# Reading a nanobody interface through its substitutions

The target is a helix-turn-helix transcriptional regulator from Acinetobacter, or possibly one domain of it: MTYKDEFFPLEGTLFLEKCAALIKEERLSRKLRQQDICEMVNISLSTFKRLEQASPKVELGSFIKVLWYLNILDDISKVLPTPNKDIDSQRVRLKKISWEDF

The starting binder is a 117-residue nanobody, numbered sequentially along its chain: QVQLQESGGGLVQAGGSLRLSCKASGITLSNYDTTWYRQAPGKERELVALIKSNGQTLTVDSVKGRFTISRDNVQNTVYLEMNNLKPEDTAVYYCNAYLSRTREDYWGQGTQVTVSS

Here is the predicted structure of the unmutated complex.
């Protein structure tokens, strides 16, 4: 019996911790309560608290909305390379492998 | 000197309308995120509406459909158009300009809005 392991990369943990610290820093520099941001971008307080705790289980849309509100999202987007616009016409077809007994 | 000046407040009956203005000097508001806040007596300050430097806007659910934020770049002024006013909208309304890159945080003096029932 084979189970899929729960994997989360260390670099992902470090990234989320950095995002959580930036979110808290930007919120405090604007003198905002957590609830203030929650009401503006329509997320629950428990979700926001998990964001500032670097939880990897927060819904992606909630994470993006908070990054957007605090102007962190633009900084992240600027470091991503521009995608090749021909990519939409490309497909990958995986070769099916016949299995055999060992 | 950076100065934000709110105006347009006053006394209005429920169901009425007001348009608040936040005129800036010393900064160009199109470079800032501009937020309207309000604070009623004995209550904590709350956000009402935001216009980001790029022109995107957002309003809190409690005023959605009644309040509209906008910016006039020629006049260097941000507006809050308030329609169908309710007594619970009674508060001092404050304009805030924030620039994340430099952590600049400017506030106006506020303008009183009073909605009678």
């Amino acid at each position: 019996m084979t189970y899929k392991d729960e994997f989360f990369p260390l670099e992902g943990t470090l990234f989320l911790e950095k995002c959580a610290a930036l979110i808290k820093e930007e919120r405090l520099s604007r003198k905002l309560r957590q609830q203030d941001i929650c009401e503006m971008v329509n997320i629950s307080l428990s979700t926001f608290k998990r964001l500032e705790q670097a939880s990897p289980k927060v819904e992606l849309g909630s994470f993006i909305k908070v990054l957007w509100y605090l102007n962190i999202l633009d900084d992240i987007s600027k470091v991503l390379p521009t995608p090749n616009k021909d990519i939409d016409s490309q497909r990958v077809r995986l070769k099916k492998i016949s299995w055999e007994d060992f | 000197q950076v100065q934000l000046q709110e105006s347009g407040g006053g006394l209005v009956q429920a169901g009425g309308s007001l348009r608040l203005s936040c005129k800036a000097s010393g900064i160009t508001l199109s470079n800032y995120d501009t937020t309207w806040y309000r604070q009623a007596p004995g209550k904590e300050r709350e956000l009402v509406a935001l216009i980001k430097s790029n022109g995107q806007t957002l309003t809190v659910d409690s005023v959605k459909g009644r309040f509209t934020i906008s910016r006039d770049n020629v006049q260097n002024t941000v507006y809050l158009e308030m329609n169908n006013l309710k007594p619970e909208d009674t508060a001092v309304y404050y304009c805030n300009a924030y620039l994340s890159r430099t952590r600049e945080d400017y506030w106006g003096q506020g303008t009183q809005v009073t909605v009678s029932s």

The site is largely helical. Target residues Glu25, Glu26, Ser29 and Arg30 form a polar stretch facing the binder's CDR3 loop. Target Met40, Trp68 and Tyr69 offer a hydrophobic surface to CDR2, with Asn71 in a loop nearby.

All structures and outcomes here come from computation, not experiment. Each variant is built on the running best and compared with it.

## Tyr98 to Gln

Is Tyr98 to Gln expected to enhance or reduce affinity?

Prediction: Reduce it, sharply.

In CDR3, Tyr98 hydrogen-bonds to target Ser29 and rests against Arg30. With Gln, no reliable binding pose emerges. Gln can still form hydrogen bonds, so the missing feature may be the ring's reach and flat surface.

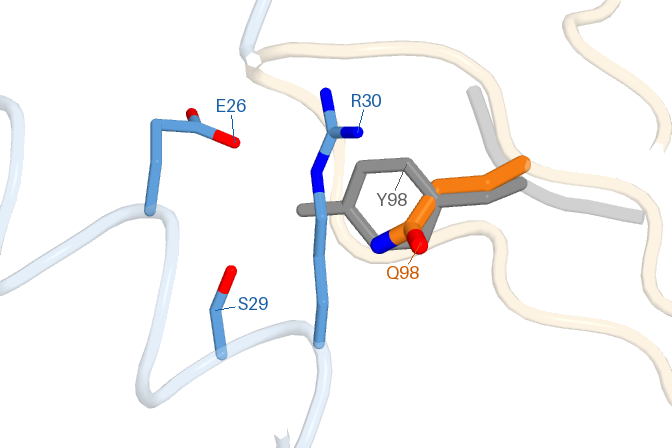
Tyr98 to Gln near target Glu26, Ser29 and Arg30, with the old side chain gray, the new one orange and target residues blue. Each close-up shows one of several predicted models, with close polar atoms joined by dashes; a bond that most other predictions lack is treated as absent in the text.

## Asp33 to Asn

Is the Asp33 to Asn variant a stronger binder?

Prediction: No, much weaker.

Asp33, in CDR1, hydrogen-bonds to target Asn71. Asn keeps the shape but drops the charge, and the modelled complex becomes uncertain. The position seems to need a carboxylate.

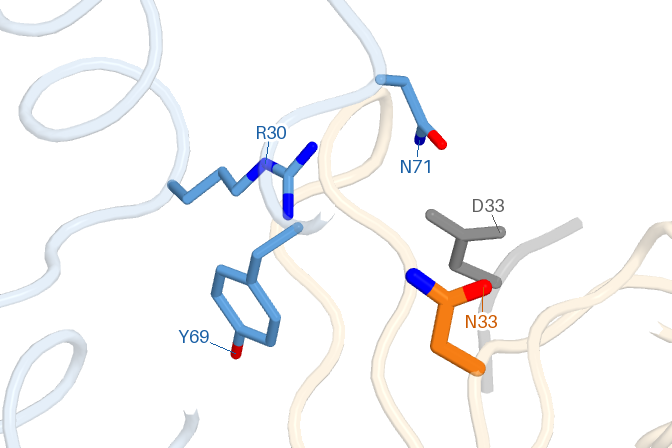
Asp33 to Asn beside target Arg30, Tyr69 and Asn71.

## Leu58 to Pro

Good or bad for binding: Leu58 to Pro?

Prediction: Very bad.

Leu58, in CDR2, nestles against target Met40, Val41 and Trp68. The Pro variant has no convincing pose, perhaps because proline constrains the backbone and removes its hydrogen-bond donor.

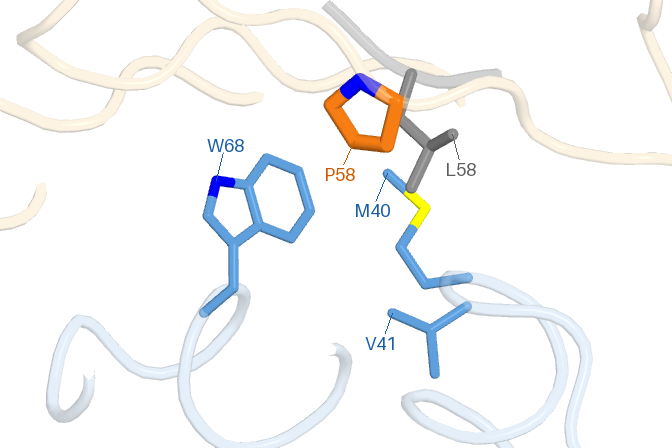
Leu58 to Pro beside target Met40, Val41 and Trp68.

## Asp105 to Ser

What happens to binding if Asp105 becomes Ser?

Prediction: Binding increases.

This CDR3 Asp forms a salt bridge with target Lys31, whereas Ser makes no lasting contact. The contacts don't explain the gain, though they show that this bridge is dispensable. Ser105 joins the running best.

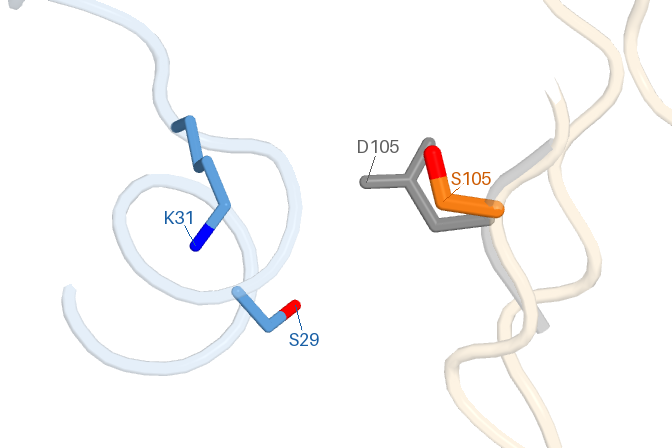
Asp105 to Ser near target Ser29 and Lys31.

## Leu58 to Tyr

How does Leu58 to Tyr rate as a modification?

Prediction: Very harmful, most likely.

Leu58 sits against target Met40 and Trp68, but with Tyr the binder cannot be placed with confidence. A large ring ending in a hydroxyl may simply not fit.

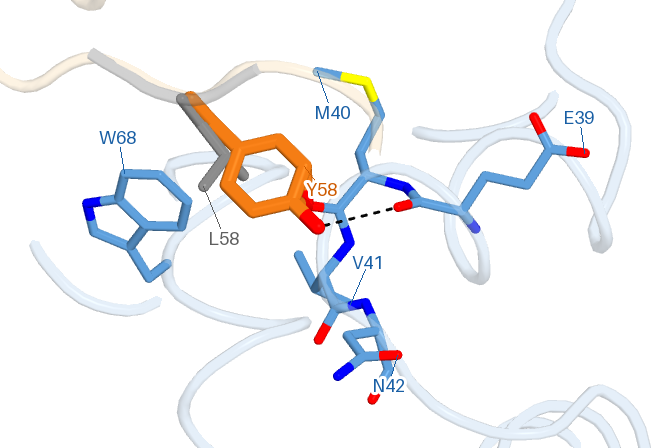
Leu58 to Tyr among target Glu39, Met40, Val41, Asn42 and Trp68.

## Asp33 to Asn, with Ser105 in place

Is Asp33 to Asn now affinity-enhancing, affinity-reducing or neutral?

Prediction: Strongly affinity-reducing.

Replacing the Asp that bonds to target Asn71 again leaves no dependable pose. Ser105 does not rescue the substitution.

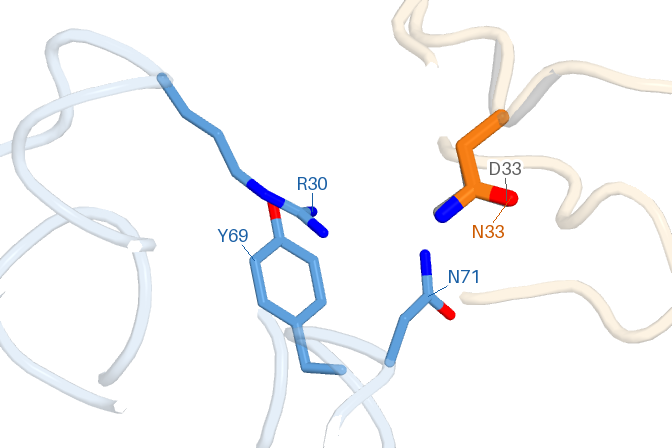
Asp33 to Asn, laid onto the earlier design's pose, with target Arg30, Tyr69 and Asn71.

## Lys52 to Phe

Should Lys52 to Phe raise or lower affinity?

Prediction: Lower it, by a lot.

This CDR2 lysine lies along target Trp68 and hydrogen-bonds to both its backbone and target Asn71. Phe offers packing surface but no side-chain donor, which plausibly explains why its pose is unresolved.

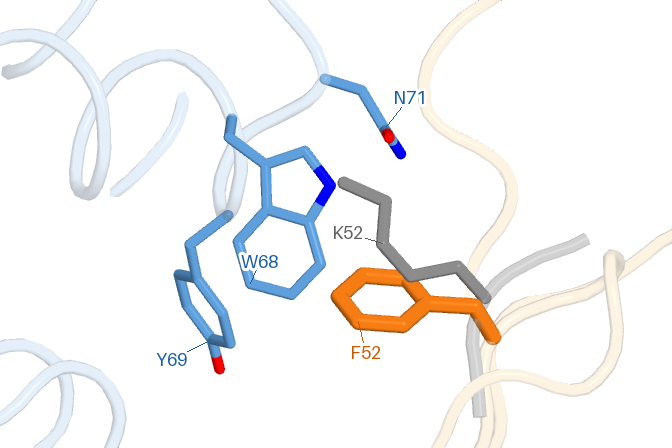
Lys52 to Phe beside target Trp68, Tyr69 and Asn71.

## Leu58 to Val and Thr59 to Ala

Does combining Leu58 to Val with Thr59 to Ala make a stronger binder?

Prediction: Yes, stronger.

Val58 keeps Leu's contacts with target Met40 and Trp68. Next door in CDR2, Thr59 has no persistent contact, while Ala59 just grazes target Met40. Smaller side chains may let the surfaces settle together, but neither substitution can be credited alone. Both carry forward.

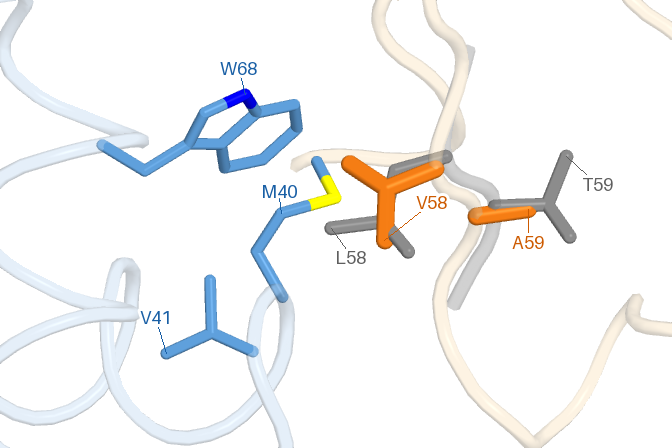
Leu58 to Val and Thr59 to Ala near target Met40, Val41 and Trp68.

## Glu104 to Asp

Is Glu104 to Asp good or bad for binding?

Prediction: Neither.

This CDR3 position keeps its charge, and neither side chain steadily touches the target. Elsewhere, binder Asp61 gains a hydrogen bond to target Asn42 without evident benefit. The running best keeps Glu104.

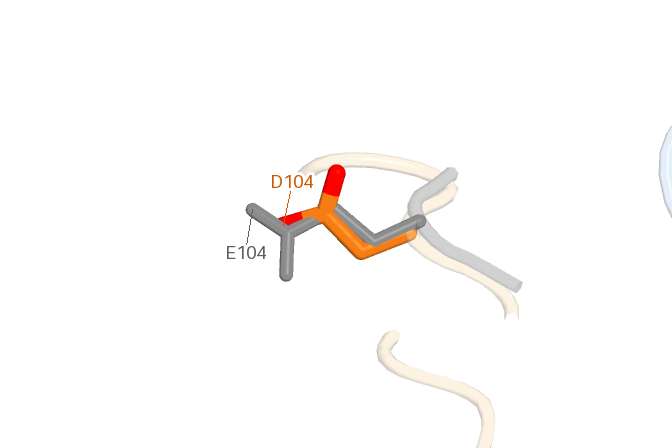
Glu104 to Asp, with no target residue close enough to draw.

## Gln56 to Ser and Tyr98 to Gln

What does binding do when Gln56 becomes Ser and Tyr98 becomes Gln?

Prediction: It falls steeply.

In CDR2, Gln56 packs against and hydrogen-bonds to target Trp68, which the shorter Ser hardly reaches. Gln98 still meets target Arg30 but loses the bonds Tyr now makes to Glu26 and Ser29.

Binder Lys52 and Ser100 also let go of target Asn71, and Ser100 of target Arg30. Binder Arg101 gains contacts with target Asn71, Ile72 and Asp75, apparently too little to compensate. Since Gln98 is damaging alone, Ser56's share is unclear.

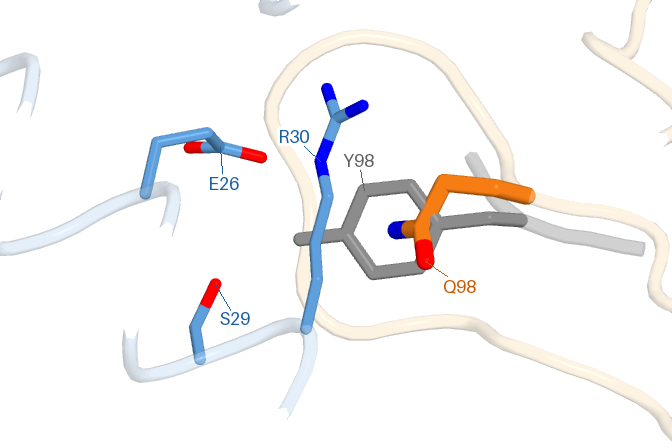
Tyr98 to Gln near target Glu26, Ser29 and Arg30.

## Asp33 to Leu and Leu50 to Pro

How should we rate Asp33 to Leu together with Leu50 to Pro?

Prediction: Most likely very harmful.

Leu33 cannot make Asp's hydrogen bond to target Asn71, and proline may distort CDR2 where Leu50 meets target Tyr69. No credible pose results, and either substitution could be responsible.

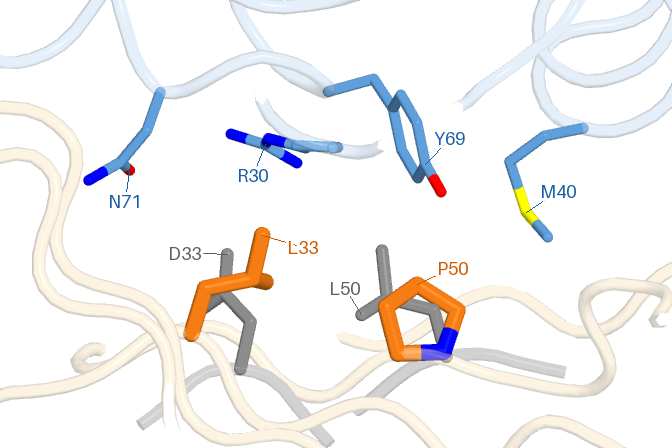
Asp33 to Leu and Leu50 to Pro with target Arg30, Met40, Tyr69 and Asn71.

## Lys52 to Leu

Does Lys52 to Leu classify as enhancing, reducing or neutral?

Prediction: Strongly reducing.

Like Phe, Leu lacks the amine that bonds to target Asn71 and the Trp68 backbone, and the pose is again uncertain. Hydrophobic packing alone seems insufficient here, whether aromatic or aliphatic.

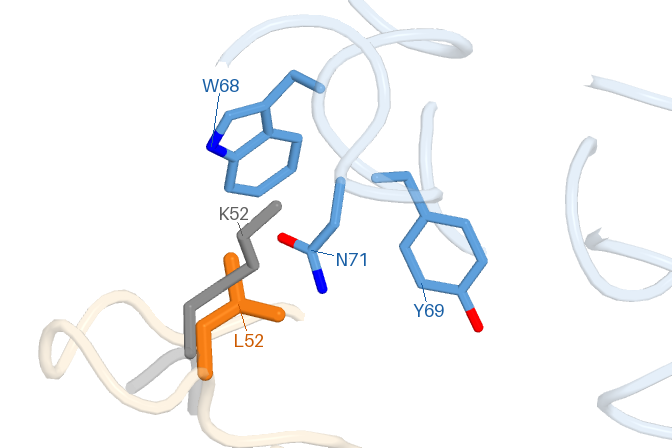
Lys52 to Leu beside target Trp68, Tyr69 and Asn71.

## Leu50 to Met

Is Leu50 to Met expected to strengthen or weaken binding?

Prediction: Strengthen it.

Both side chains press against target Tyr69, so the contact changes lie elsewhere. Binder Asp33 gains a salt bridge with target Arg30, binder Val58 reaches target Tyr69, and binder Asp61 bonds to target Asn42. Flexible, unbranched Met may let its neighbours seat more closely. Met50 enters the running best.

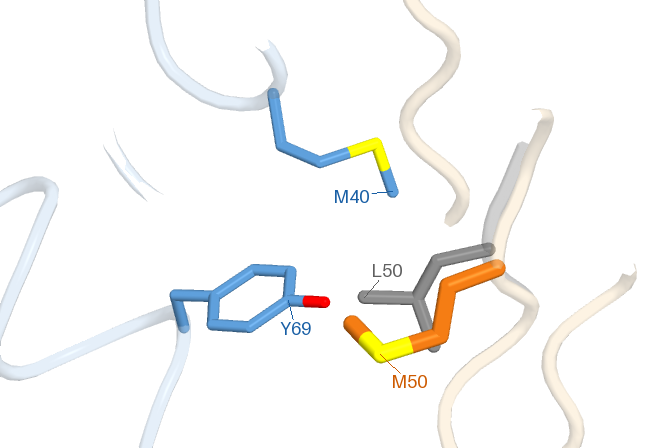
Leu50 to Met beside target Met40 and Tyr69.

## Asp33 to Ala

Does the Asp33 to Ala variant bind more tightly?

Prediction: No, more weakly.

Ala gives up both the salt bridge to target Arg30 and the hydrogen bond to Asn71. Binder Ser100 loses its bond to target Asn71 too, suggesting that Asp33 helps organize this polar cluster. The drop is milder than with Asn, but the backgrounds differ.

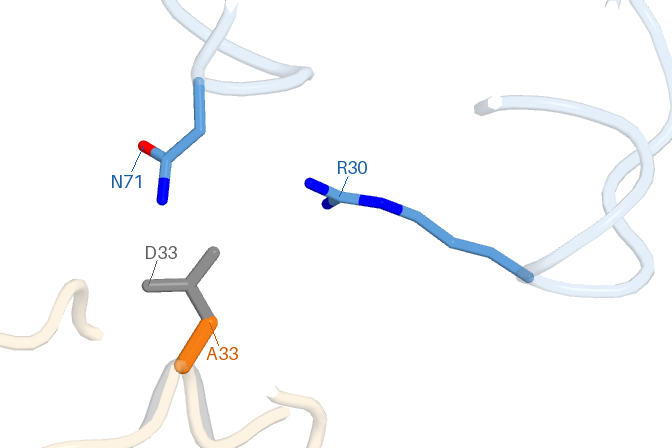
Asp33 to Ala beside target Arg30 and Asn71.

## Val58 to Asn

Good or bad for binding: Val58 to Asn?

Prediction: Bad.

Val58 contacts target Met40, Trp68 and Tyr69. Asn keeps only the Trp68 packing and adds a hydrogen bond to the Met40 backbone. Binder Met50 picks up target Met40, but the bridge from binder Asp33 to target Arg30 disappears, as does binder Leu47's contact with target Leu32. A polar amide appears to suit this greasy patch poorly, even with a bonding partner.

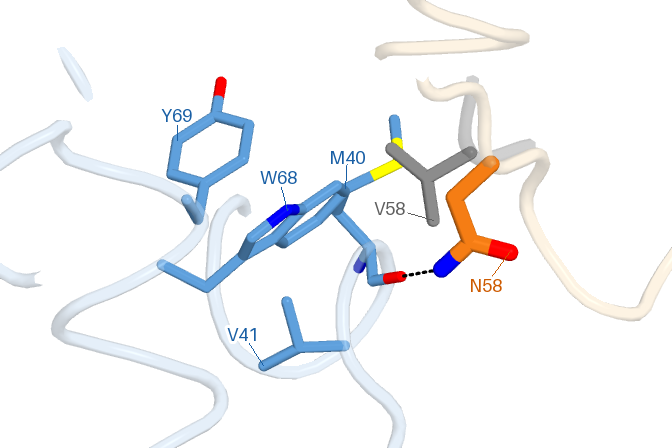
Val58 to Asn among target Met40, Val41, Trp68 and Tyr69.

## Asp33 to His and Tyr98 to Ile

What happens to binding with Asp33 to His plus Tyr98 to Ile?

Prediction: It decreases greatly.

His lacks the negative charge that pairs with target Arg30, and Ile lacks the hydroxyl for target Glu26 and Ser29. The variant finds no trustworthy pose. Both positions are sensitive individually, so the blame cannot be divided.

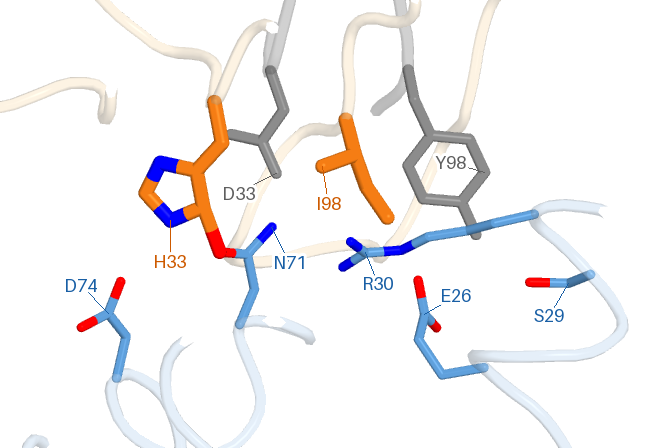
Asp33 to His and Tyr98 to Ile with target Glu26, Ser29, Arg30, Asn71 and Asp74.

## What this target wants

The overall best design carries Leu50 to Met, Leu58 to Val, Thr59 to Ala and Asp105 to Ser. It is predicted to bind far better than the start, with a confidently modelled interface.

Its sequence is: QVQLQESGGGLVQAGGSLRLSCKASGITLSNYDTTWYRQAPGKERELVAMIKSNGQTVAVDSVKGRFTISRDNVQNTVYLEMNNLKPEDTAVYYCNAYLSRTRESYWGQGTQVTVSS

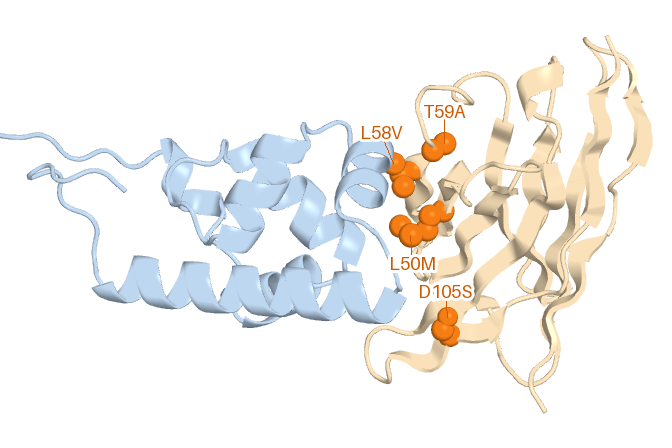
The final complex, with the target pale blue, the binder pale orange and side chains that differ from the start as orange spheres.

The predictions favor keeping the polar anchors: Asp33's carboxylate for target Arg30 and Asn71, Lys52's long chain and amine for target Trp68 and Asn71, and Tyr98's ring and hydroxyl for target Glu26, Ser29 and Arg30.

Against target Met40, Trp68 and Tyr69, they favor modest hydrophobic side chains: flexible Met at binder position 50 and compact Val at 58, the latter tested only alongside Ala59.

Binder Gln56, Ser100 and Arg103 add polar contacts, while framework Tyr37, Leu47 and Val60 add packing and Glu44 a salt bridge, though none is tested alone. At 105, Ser is preferred to Asp despite the lost salt bridge.

The modelled outcomes argue against removing the charge at binder position 33, making 52 purely hydrophobic, giving up the tyrosine at 98, or placing proline, a bulky ring or a polar amide at 58.